The target is the bacterial ribosomal silencing factor RsfS: MTIEPEAVAEALAAAALSLNATDVVILDMRELVDYTDLFVLCTARNRRHVQAMADEIRQIGKRELDLPCAGIEGLPAARWVLVDFESVVVHIFDAPLRAFYNLDGLWADAPRLEIPQVEGSAEDKDERFPEPFGA

Our starting design is an 88-residue minibinder: DEEEEEEEEEEFEEEVEEYFDEEDIEEFAEDLSHFSDKTLQRMIKMYKKNAKLAKKNGKDSFERAIILFIFLAARKAYRAKEAEERKR

Co-folded model of the target and the binder:
């Protein structure tokens, strides 16, 4: 049973969101490259976060999608990491790298797909209720 | 055709110099050296094509310079790896 590339990308983007990635985007690359269908772009806060995301995304692909990755590249530097699922390539950026080189403009011509809405992804909003101190 | 390609790449280098110097390219090429030869070849092809399209579509000079910068860094990383393999 072959899962559609769009469903793969949506699941991997949701995984990135659940791992606290920012700037998550799914790009349709079929008219721009000949080796994959879709990119999932995401940003981690720092290199350690990039490494953790790469490992967890690999595991989620295998565990939840029955889709082992073909390879991971960009380690150990962890400034720009690729997790290759053949029909989908996940790009994980260290936040300083993405901001410094203004990399968001690189794929402006690629059509963008809808990002899945992850329930409970409003963790940024729980700051309204700071953790109570012990009574 | 190689002569045309070489002239085209020299034009790219001139366009990048306004925003990035050679040290910037070398530094980024080191970051990219962790990618496989296959991935670097894919990057070189994609970013060279994107740079040509950006010029044809009239994108601003900074956006085009970023695309060319990545192309040049990827090419430098790939050529450095190829040279090491041939040196023994």
């Amino acid at each position: 049973m072959t899962i559609e590339p769009e469903a793969v990308a949506e699941a991997l983007a949701a995984a990135a969101l659940s791992l606290n990635a920012t700037d998550v985007v799914i790009l349709d690359m079929r008219e721009l490259v000949d080796y994959t269908d879709l990119f999932v772009l995401c940003t981690a806060r720092n290199r350690r976060h990039v490494q953790a995301m790469a490992d967890e995304i690999r595991q989620i692909g295998k565990r939840e999608l029955d889709l082992p990755c073909a390879g991971i590249e960009g380690l150990p530097a962890a400034r720009w990491v690729l997790v290759d699922f053949e029909s989908v390539v996940v790009h994980i950026f260290d936040a300083p790298l993405r901001a410094f080189y203004n990399l968001d403009g690189l794929w402006a011509d690629a059509p963008r797909l809808e990002i899945p809405q992850v329930e409970g992804s409003a963790e940024d909003k729980d700051e309204r209720f700071p953790e109570p101190f012990g009574a | 055709d190689e002569e045309e390609e070489e002239e085209e790449e020299e034009e790219f280098e001139e366009e990048v110099e306004e925003y990035f110097d050679e040290e910037d390219i070398e530094e980024f090429a080191e970051d990219l050296s962790h990618f496989s030869d296959k991935t670097l070849q894919r990057m070189i092809k994609m970013y060279k094509k994107n740079a040509k399209l950006a010029k044809k579509n009239g994108k601003d000079s900074f956006e085009r310079a970023i695309i060319l910068f990545i192309f040049l860094a990827a090419r430098k990383a790939y050529r450095a790896k190829e040279a090491e393999e041939r040196k023994r």

The site spans strands, loops and helices of the target. Its strand residues Glu73, Trp80 and Leu82 meet the binder's helix 2, the following loop and the start of helix 3. To one side, the target's helical residues Tyr101 and Leu106 face helices 2 to 4, while its loop residues Val33, Asp34 and Tyr35 face helix 3. All the structures and binding outcomes we look at are computed, and none has been measured.

## Variant 1: positions 20 and 42

In this binder, Phe20Val with Arg42Phe is predicted to reduce binding. Loop position 20 has no steady target contact either way. On helix 3, Arg42 rests against the target's Tyr35, and phenylalanine adds Val33 and Phe39. But the pose shifts, and among other changes the binder's Phe28 leaves the target's Trp80. A local gain may be costing us the fit elsewhere, so we keep the starting design as our parent sequence.

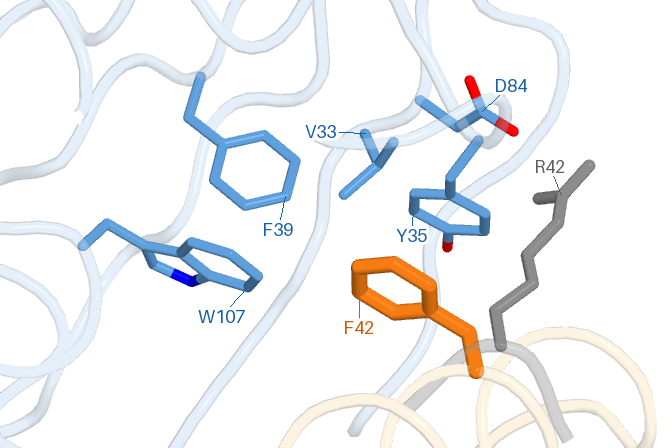
Arg42Phe, with the old side chain in gray, the new one in orange, and target residues including Val33, Tyr35 and Phe39 in blue. The close-ups each come from a single predicted structure, whose polar contacts are dashed; only those that persist from model to model count as bonds in the text.

## Variant 2: positions 34, 47 and 50

After His34Phe, Tyr47Phe and Asn50Leu, the modelled interface is plausibly far more stable. On helix 2, Phe34 keeps histidine's contacts with the target's Gly74 and Ala77 and adds Pro76. On helix 3, Phe47 extends from the target's Leu106 to Trp80 and Trp107. Asn50 only grazes Leu106, whereas Leu50 settles against the target's Leu32. Each substitution puts a less polar side chain against nonpolar surface, which probably explains the gain, though we cannot divide the credit. All three enter the parent sequence.

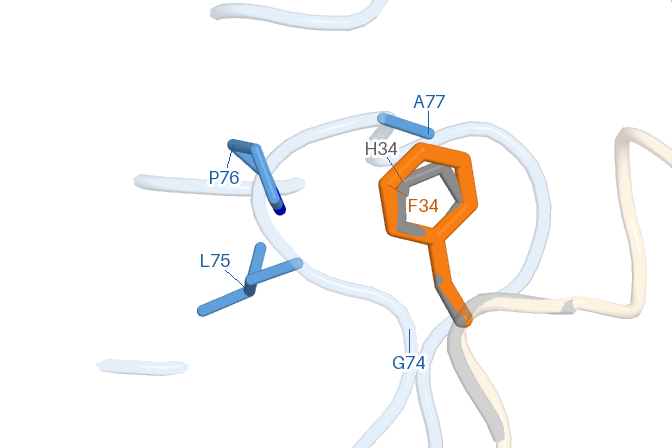
His34Phe beside the target's Gly74, Leu75, Pro76 and Ala77.

## Variant 3: positions 50 and 59

For Leu50Pro with Lys59Leu, the computed call is far worse. Pro50 loses the target's Leu32, and the binder's neighboring Lys49 lets go of both Leu32 and the Glu31 backbone. Proline lacks the amide hydrogen a helix needs, so it may distort helix 3. Loop position 59 merely trades a faint touch on the target's Ala108 and Asp109 for one on Gly105. We keep neither substitution.

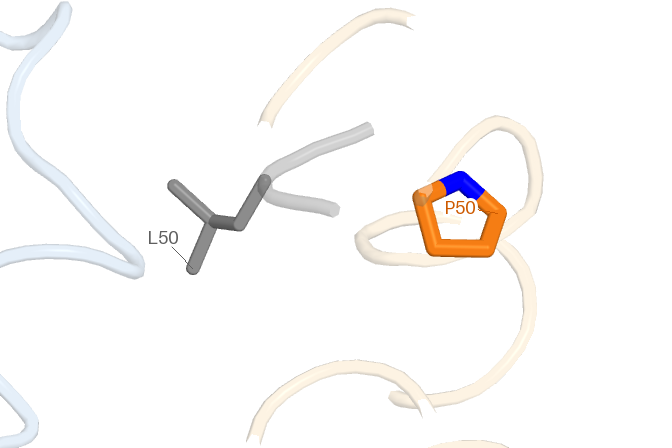
Leu50Pro, with the old binder laid onto the new pose and no target residue close enough to draw.

## Variant 4: positions 47 and 59

The Phe47Tyr, Lys59Ala mutant is expected to bind less avidly than the parent sequence. Tyr47 meets the same target residues as phenylalanine, Trp80, Leu106 and Trp107, and Ala59 gives up only a marginal contact, so the contacts explain little. Perhaps a hydroxyl is costly in this nonpolar patch, or the positive charge near the target's Asp109 is missed. The parent sequence stands.

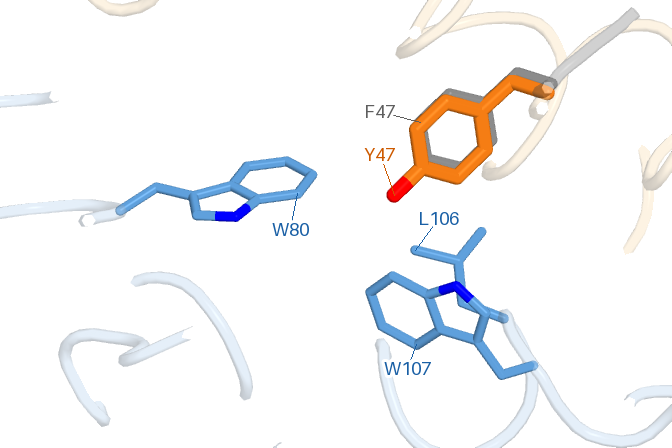
Phe47Tyr among the target's Trp80, Leu106 and Trp107.

## Variant 5: positions 47 and 69

Together, Phe47Trp and Phe69Leu weaken predicted binding. Trp47 holds the target's Leu106 and Trp107 but loses Trp80. On helix 4, Leu69 still lies against the target's Tyr101, as phenylalanine does. The larger ring at 47 may fit less well, or the smaller side chain at 69 may cover less surface. We keep both phenylalanines.

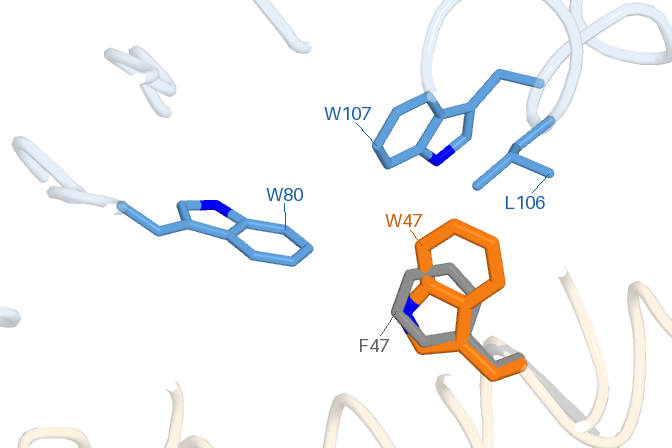
Phe47Trp with the target's Trp80, Leu106 and Trp107.

## Variant 6: positions 28 and 66

With Phe28Ile and Ile66Thr, the predicted interface is plausibly as stable as before. On helix 2, Ile28 keeps the target's Tyr101 but drops Trp80 and Leu97. On helix 4, Thr66 only brushes the Tyr101 that isoleucine leans on. Meanwhile, the binder's Met46 gains the target's Met29, and Lys59 forms a salt bridge with Asp109, perhaps offsetting the losses. The parent sequence stays.

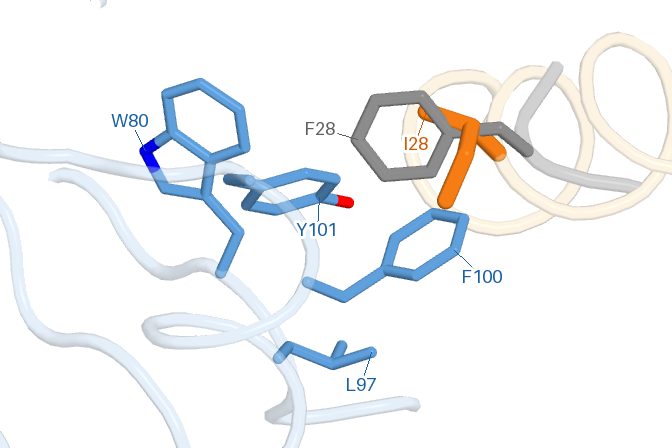
Phe28Ile near the target's Trp80, Leu97, Phe100 and Tyr101.

## Variant 7: positions 28 and 34

For Phe28Met with Phe34Tyr, the prediction comes out better. Met28, like isoleucine, keeps only the target's Tyr101, and Tyr34 covers the same Gly74, Pro76 and Ala77 as phenylalanine. The new contacts are elsewhere: the binder's Phe20 reaches Tyr101, Ile70 reaches Trp80, and Lys59 pairs with Asp109. A flexible methionine may let the helices settle, but the substituted residues' own contacts do not explain the gain. We carry both forward.

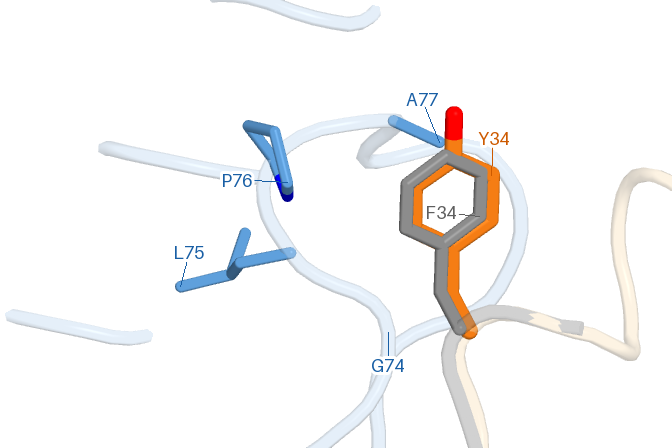
Phe34Tyr against the target's loop from Gly74 to Ala77.

## Variant 8: positions 27, 28 and 35

The Glu27Trp, Met28Val, Phe35Tyr mutant should, by prediction, bind less avidly than the parent sequence. Position 27 swaps a glancing contact with the target's Tyr101 for one with Arg79, and Val28 now scarcely reaches Tyr101. In the loop after helix 2, Tyr35 keeps the target's Glu73, Gly74 and Leu82, but exchanges packing against Trp80 for a hydrogen bond to its backbone. The binder's Phe20 also leaves Tyr101, and its Leu32 leaves Trp80. Thinner coverage of these two rings may be the cost, and we keep none of the three.

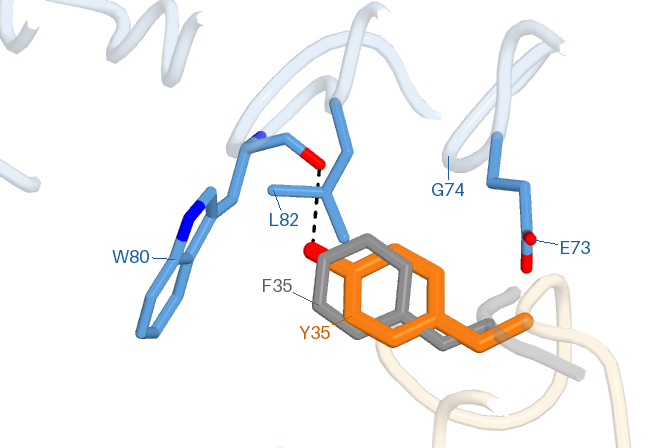
Phe35Tyr with the target's Glu73, Gly74, Trp80 and Leu82.

## Variant 9: positions 35 and 57

In this binder, Phe35Leu with Asn57Gly lowers the expected affinity. Phe35 spans the target's Glu73, Gly74, Trp80 and Leu82, while leucine reaches only Glu73, suggesting that this spot needs the breadth of a ring. Gly57 also loses asparagine's hydrogen bond to the target's Asp109 and may loosen helix 3. Either could be responsible, and the parent sequence is unchanged.

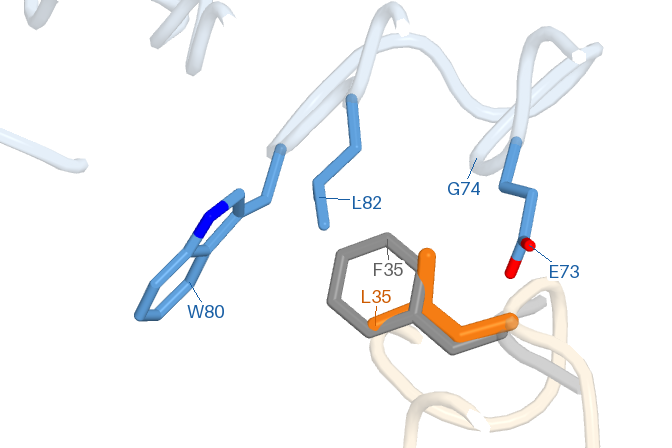
Phe35Leu beside the target's Glu73, Gly74, Trp80 and Leu82.

## Variant 10: positions 39, 62 and 69

The computed interface after Thr39Tyr, Phe62Ser and Phe69Ile is plausibly less stable. On helix 3, Tyr39 gives up threonine's hydrogen bond to the target's Glu73, but lies along Glu73, Leu82 and Asp84 and hydrogen-bonds to Asp84. On helix 4, Ser62 loses the target's Asn102, while Ile69 retains Tyr101. Removing two rings from that helix may outweigh what tyrosine adds. We leave all three behind.

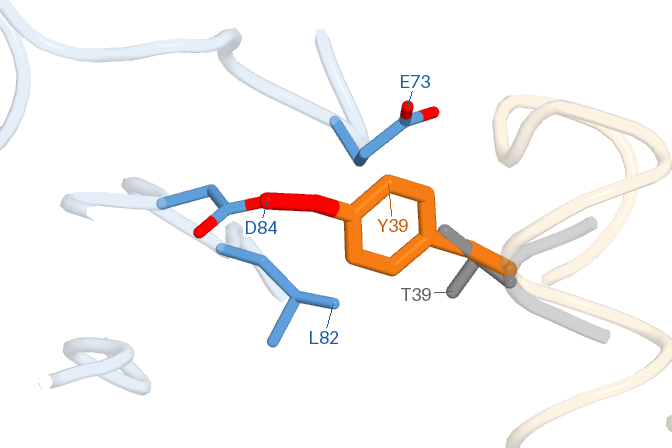
Thr39Tyr with the target's Glu73, Leu82 and Asp84.

## Variant 11: positions 31 and 59

For Asp31Ile with Lys59Arg, the modelled call is better. On helix 2, Ile31 sacrifices a salt bridge to the target's Arg79, but still packs against that residue and adds Leu97. Arg59 keeps the salt bridge to the target's Asp109, and also rests on Ala108 and hydrogen-bonds to its backbone, as a guanidinium group with its several donors can. Elsewhere, the binder's Asp24 and Glu27 engage Tyr101, and Tyr34 makes a backbone-to-backbone hydrogen bond with Gly74. Either substitution could drive the gain, and both join the parent sequence.

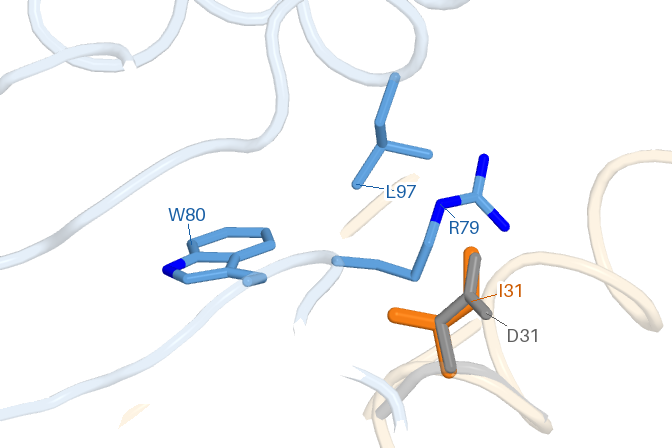
Asp31Ile near the target's Arg79, Trp80 and Leu97.

## Variant 12: positions 35 and 42

The Phe35Tyr, Arg42Gln mutant is predicted to bind about as avidly as the parent sequence. The binder's Tyr35 keeps all of phenylalanine's partners and hydrogen-bonds to the backbone of the target's Trp80, but the bond between the binder's Tyr34 and Gly74 disappears. One may cancel the other. Gln42 rests on the target's Tyr35 just as arginine does, so positive charge seems dispensable there. We make no change.

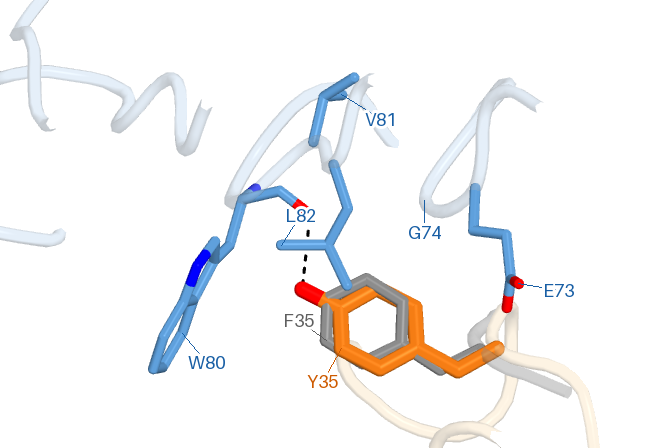
Phe35Tyr with the target's Glu73, Gly74, Trp80, Val81 and Leu82.

## Variant 13: positions 34 and 35

Tyr34Phe with Phe35Tyr leaves predicted binding essentially unaltered. Phe34 still covers the target's Gly74, Pro76 and Ala77, though without the backbone bond to Gly74, and the binder's Tyr35 again bonds to the Trp80 backbone. The rings appear to matter more than which one carries the hydroxyl. We stay with the parent sequence.

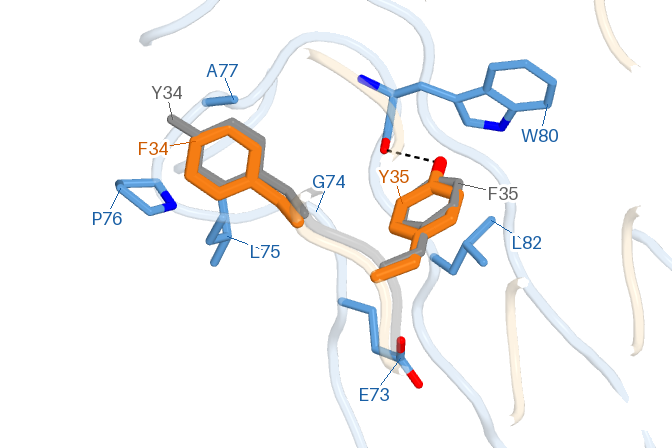
Tyr34Phe and Phe35Tyr beside the target's Glu73 to Ala77, Trp80 and Leu82.

## Variant 14: positions 16 and 35

After Val16Met and Phe35Tyr, the modelled interface is plausibly just as stable. Position 16, on helix 1, has no steady target contact with either side chain, so this is our cleanest look at the binder's Tyr35. Its bond to the target's Trp80 backbone returns, while Tyr34 loses its bond to Gly74 and Phe47 slips off Trp80. An extra hydrogen bond, then, need not be a net gain. Neither substitution is kept.

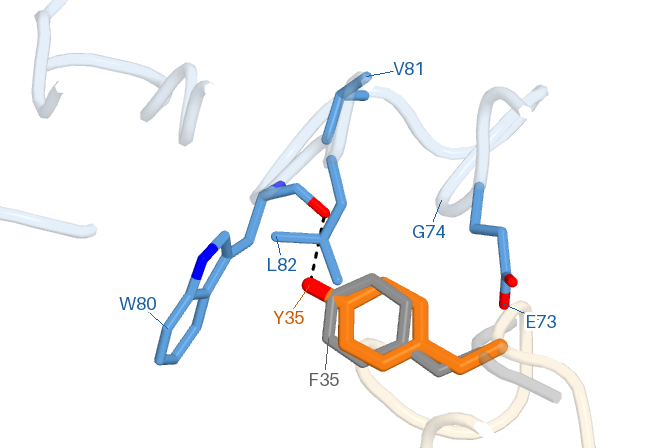
Phe35Tyr among the target's Glu73, Gly74, Trp80, Val81 and Leu82.

## Variant 15: positions 43, 50 and 66

For Met43Gln, Leu50Phe and Ile66Ala, the prediction is worse. Phe50 adds the target's Trp107 to Leu32. However, Gln43 on helix 3 only skims the Trp80 that methionine packs against, and Ala66 keeps the target's Asn102 but loses Leu106. Weakening two central nonpolar contacts probably costs more than the new ring returns. The parent sequence holds.

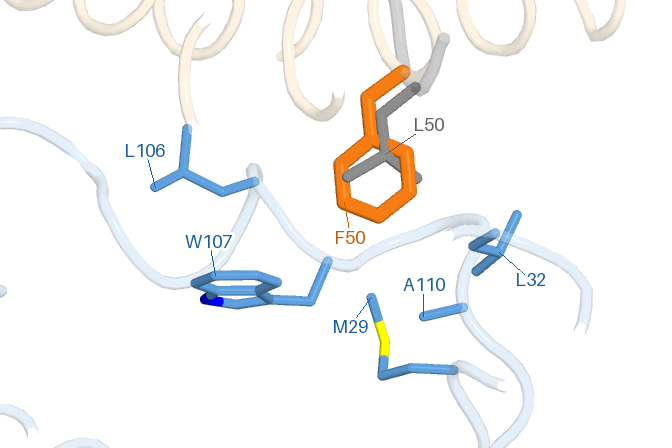
Leu50Phe near target residues including Leu32, Leu106 and Trp107.

## Variant 16: positions 35 and 42

The Phe35Lys, Arg42Glu mutant is expected to bind far less avidly than the parent sequence. Its position on the target cannot be modelled reliably, so we have no new contacts to read. We can only infer that a charged chain is a poor replacement for the ring against the target's Trp80 and Leu82, and that reversing the charge beside the target's Tyr35 may add to the damage. Both substitutions are dropped.

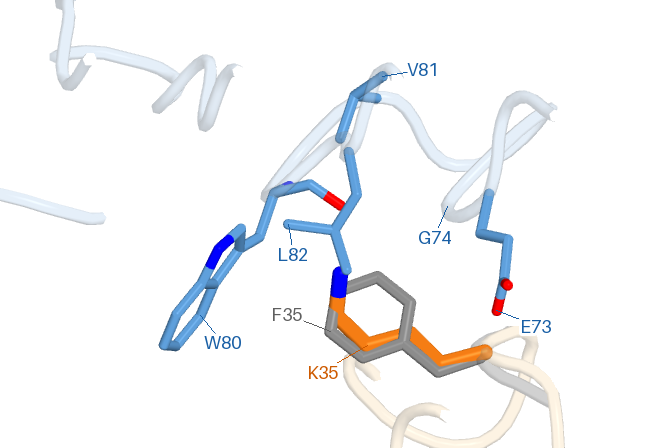
Phe35Lys, laid onto the earlier design's pose, with the target's Glu73, Gly74, Trp80, Val81 and Leu82.

## Variant 17: positions 42 and 46

In this binder, Arg42Pro with Met46Ile is predicted to reduce binding. Pro42 still touches the target's Tyr35, but may strain helix 3. On the same helix, Met46 reaches the target's Met29, Val33 and Phe39, whereas the shorter, branched isoleucine keeps Val33, gains Tyr35 and loses the other two. We adopt neither.

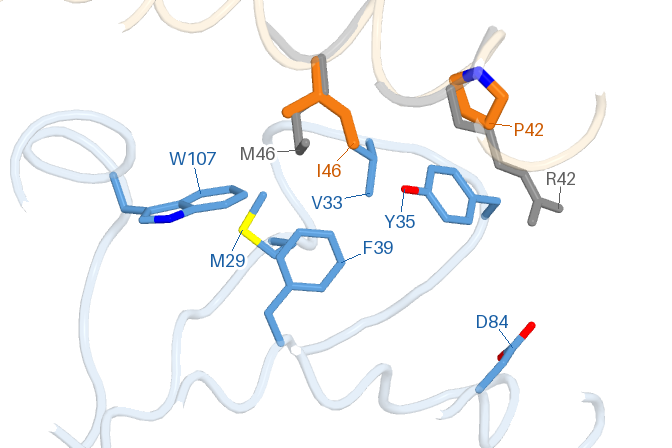
Arg42Pro and Met46Ile near target residues including Met29, Val33, Tyr35 and Phe39.

## What this target wants

Our best design is variant 11, which carries Phe28Met, Asp31Ile, His34Tyr, Tyr47Phe, Asn50Leu and Lys59Arg. Its interface is modelled with confidence, and it is predicted to bind far better than the starting design.

Its sequence is: DEEEEEEEEEEFEEEVEEYFDEEDIEEMAEILSYFSDKTLQRMIKMFKKLAKLAKKNGRDSFERAIILFIFLAARKAYRAKEAEERKR

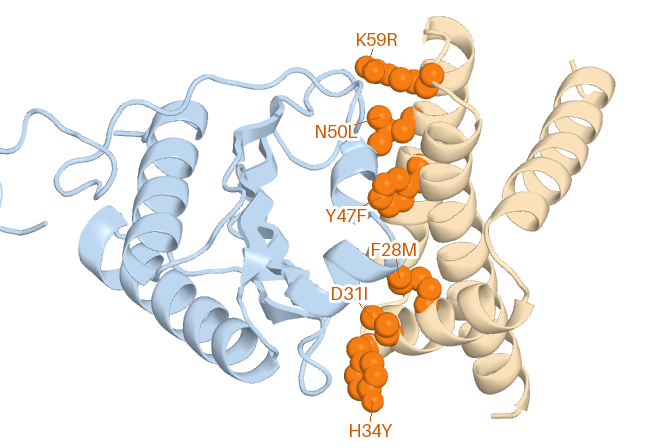
The final complex, with the target in pale blue, the binder in pale orange, and side chains that differ from the start as orange spheres.

The predictions favor a nonpolar center around the target's Trp80, Leu106 and Trp107, supplied by the binder's Leu32, Phe35, Met43, Phe47, Ile66 and Ile70. Phenylalanine fares best at 47, and either phenylalanine or tyrosine suits 34 and 35. Around that center, they favor leucine at 50 against the target's Leu32, a long methionine at 46, isoleucine at 31 toward Leu97, and Met28 and Phe69 against Tyr101.

Polar groups appear most useful at the rim, where the binder's Ser36 and Thr39 hydrogen-bond to the target's Glu73, and Asn57 and Arg59 engage Asp109. Because the substitutions come in groups, these individual preferences remain inferences.

The predictions argue against proline in helix 3, leucine or lysine at 35, removing the positive charge at 59, and stripping the rings from helix 4. Above all, they favor preserving the nonpolar center over trading it for another contact at the edge.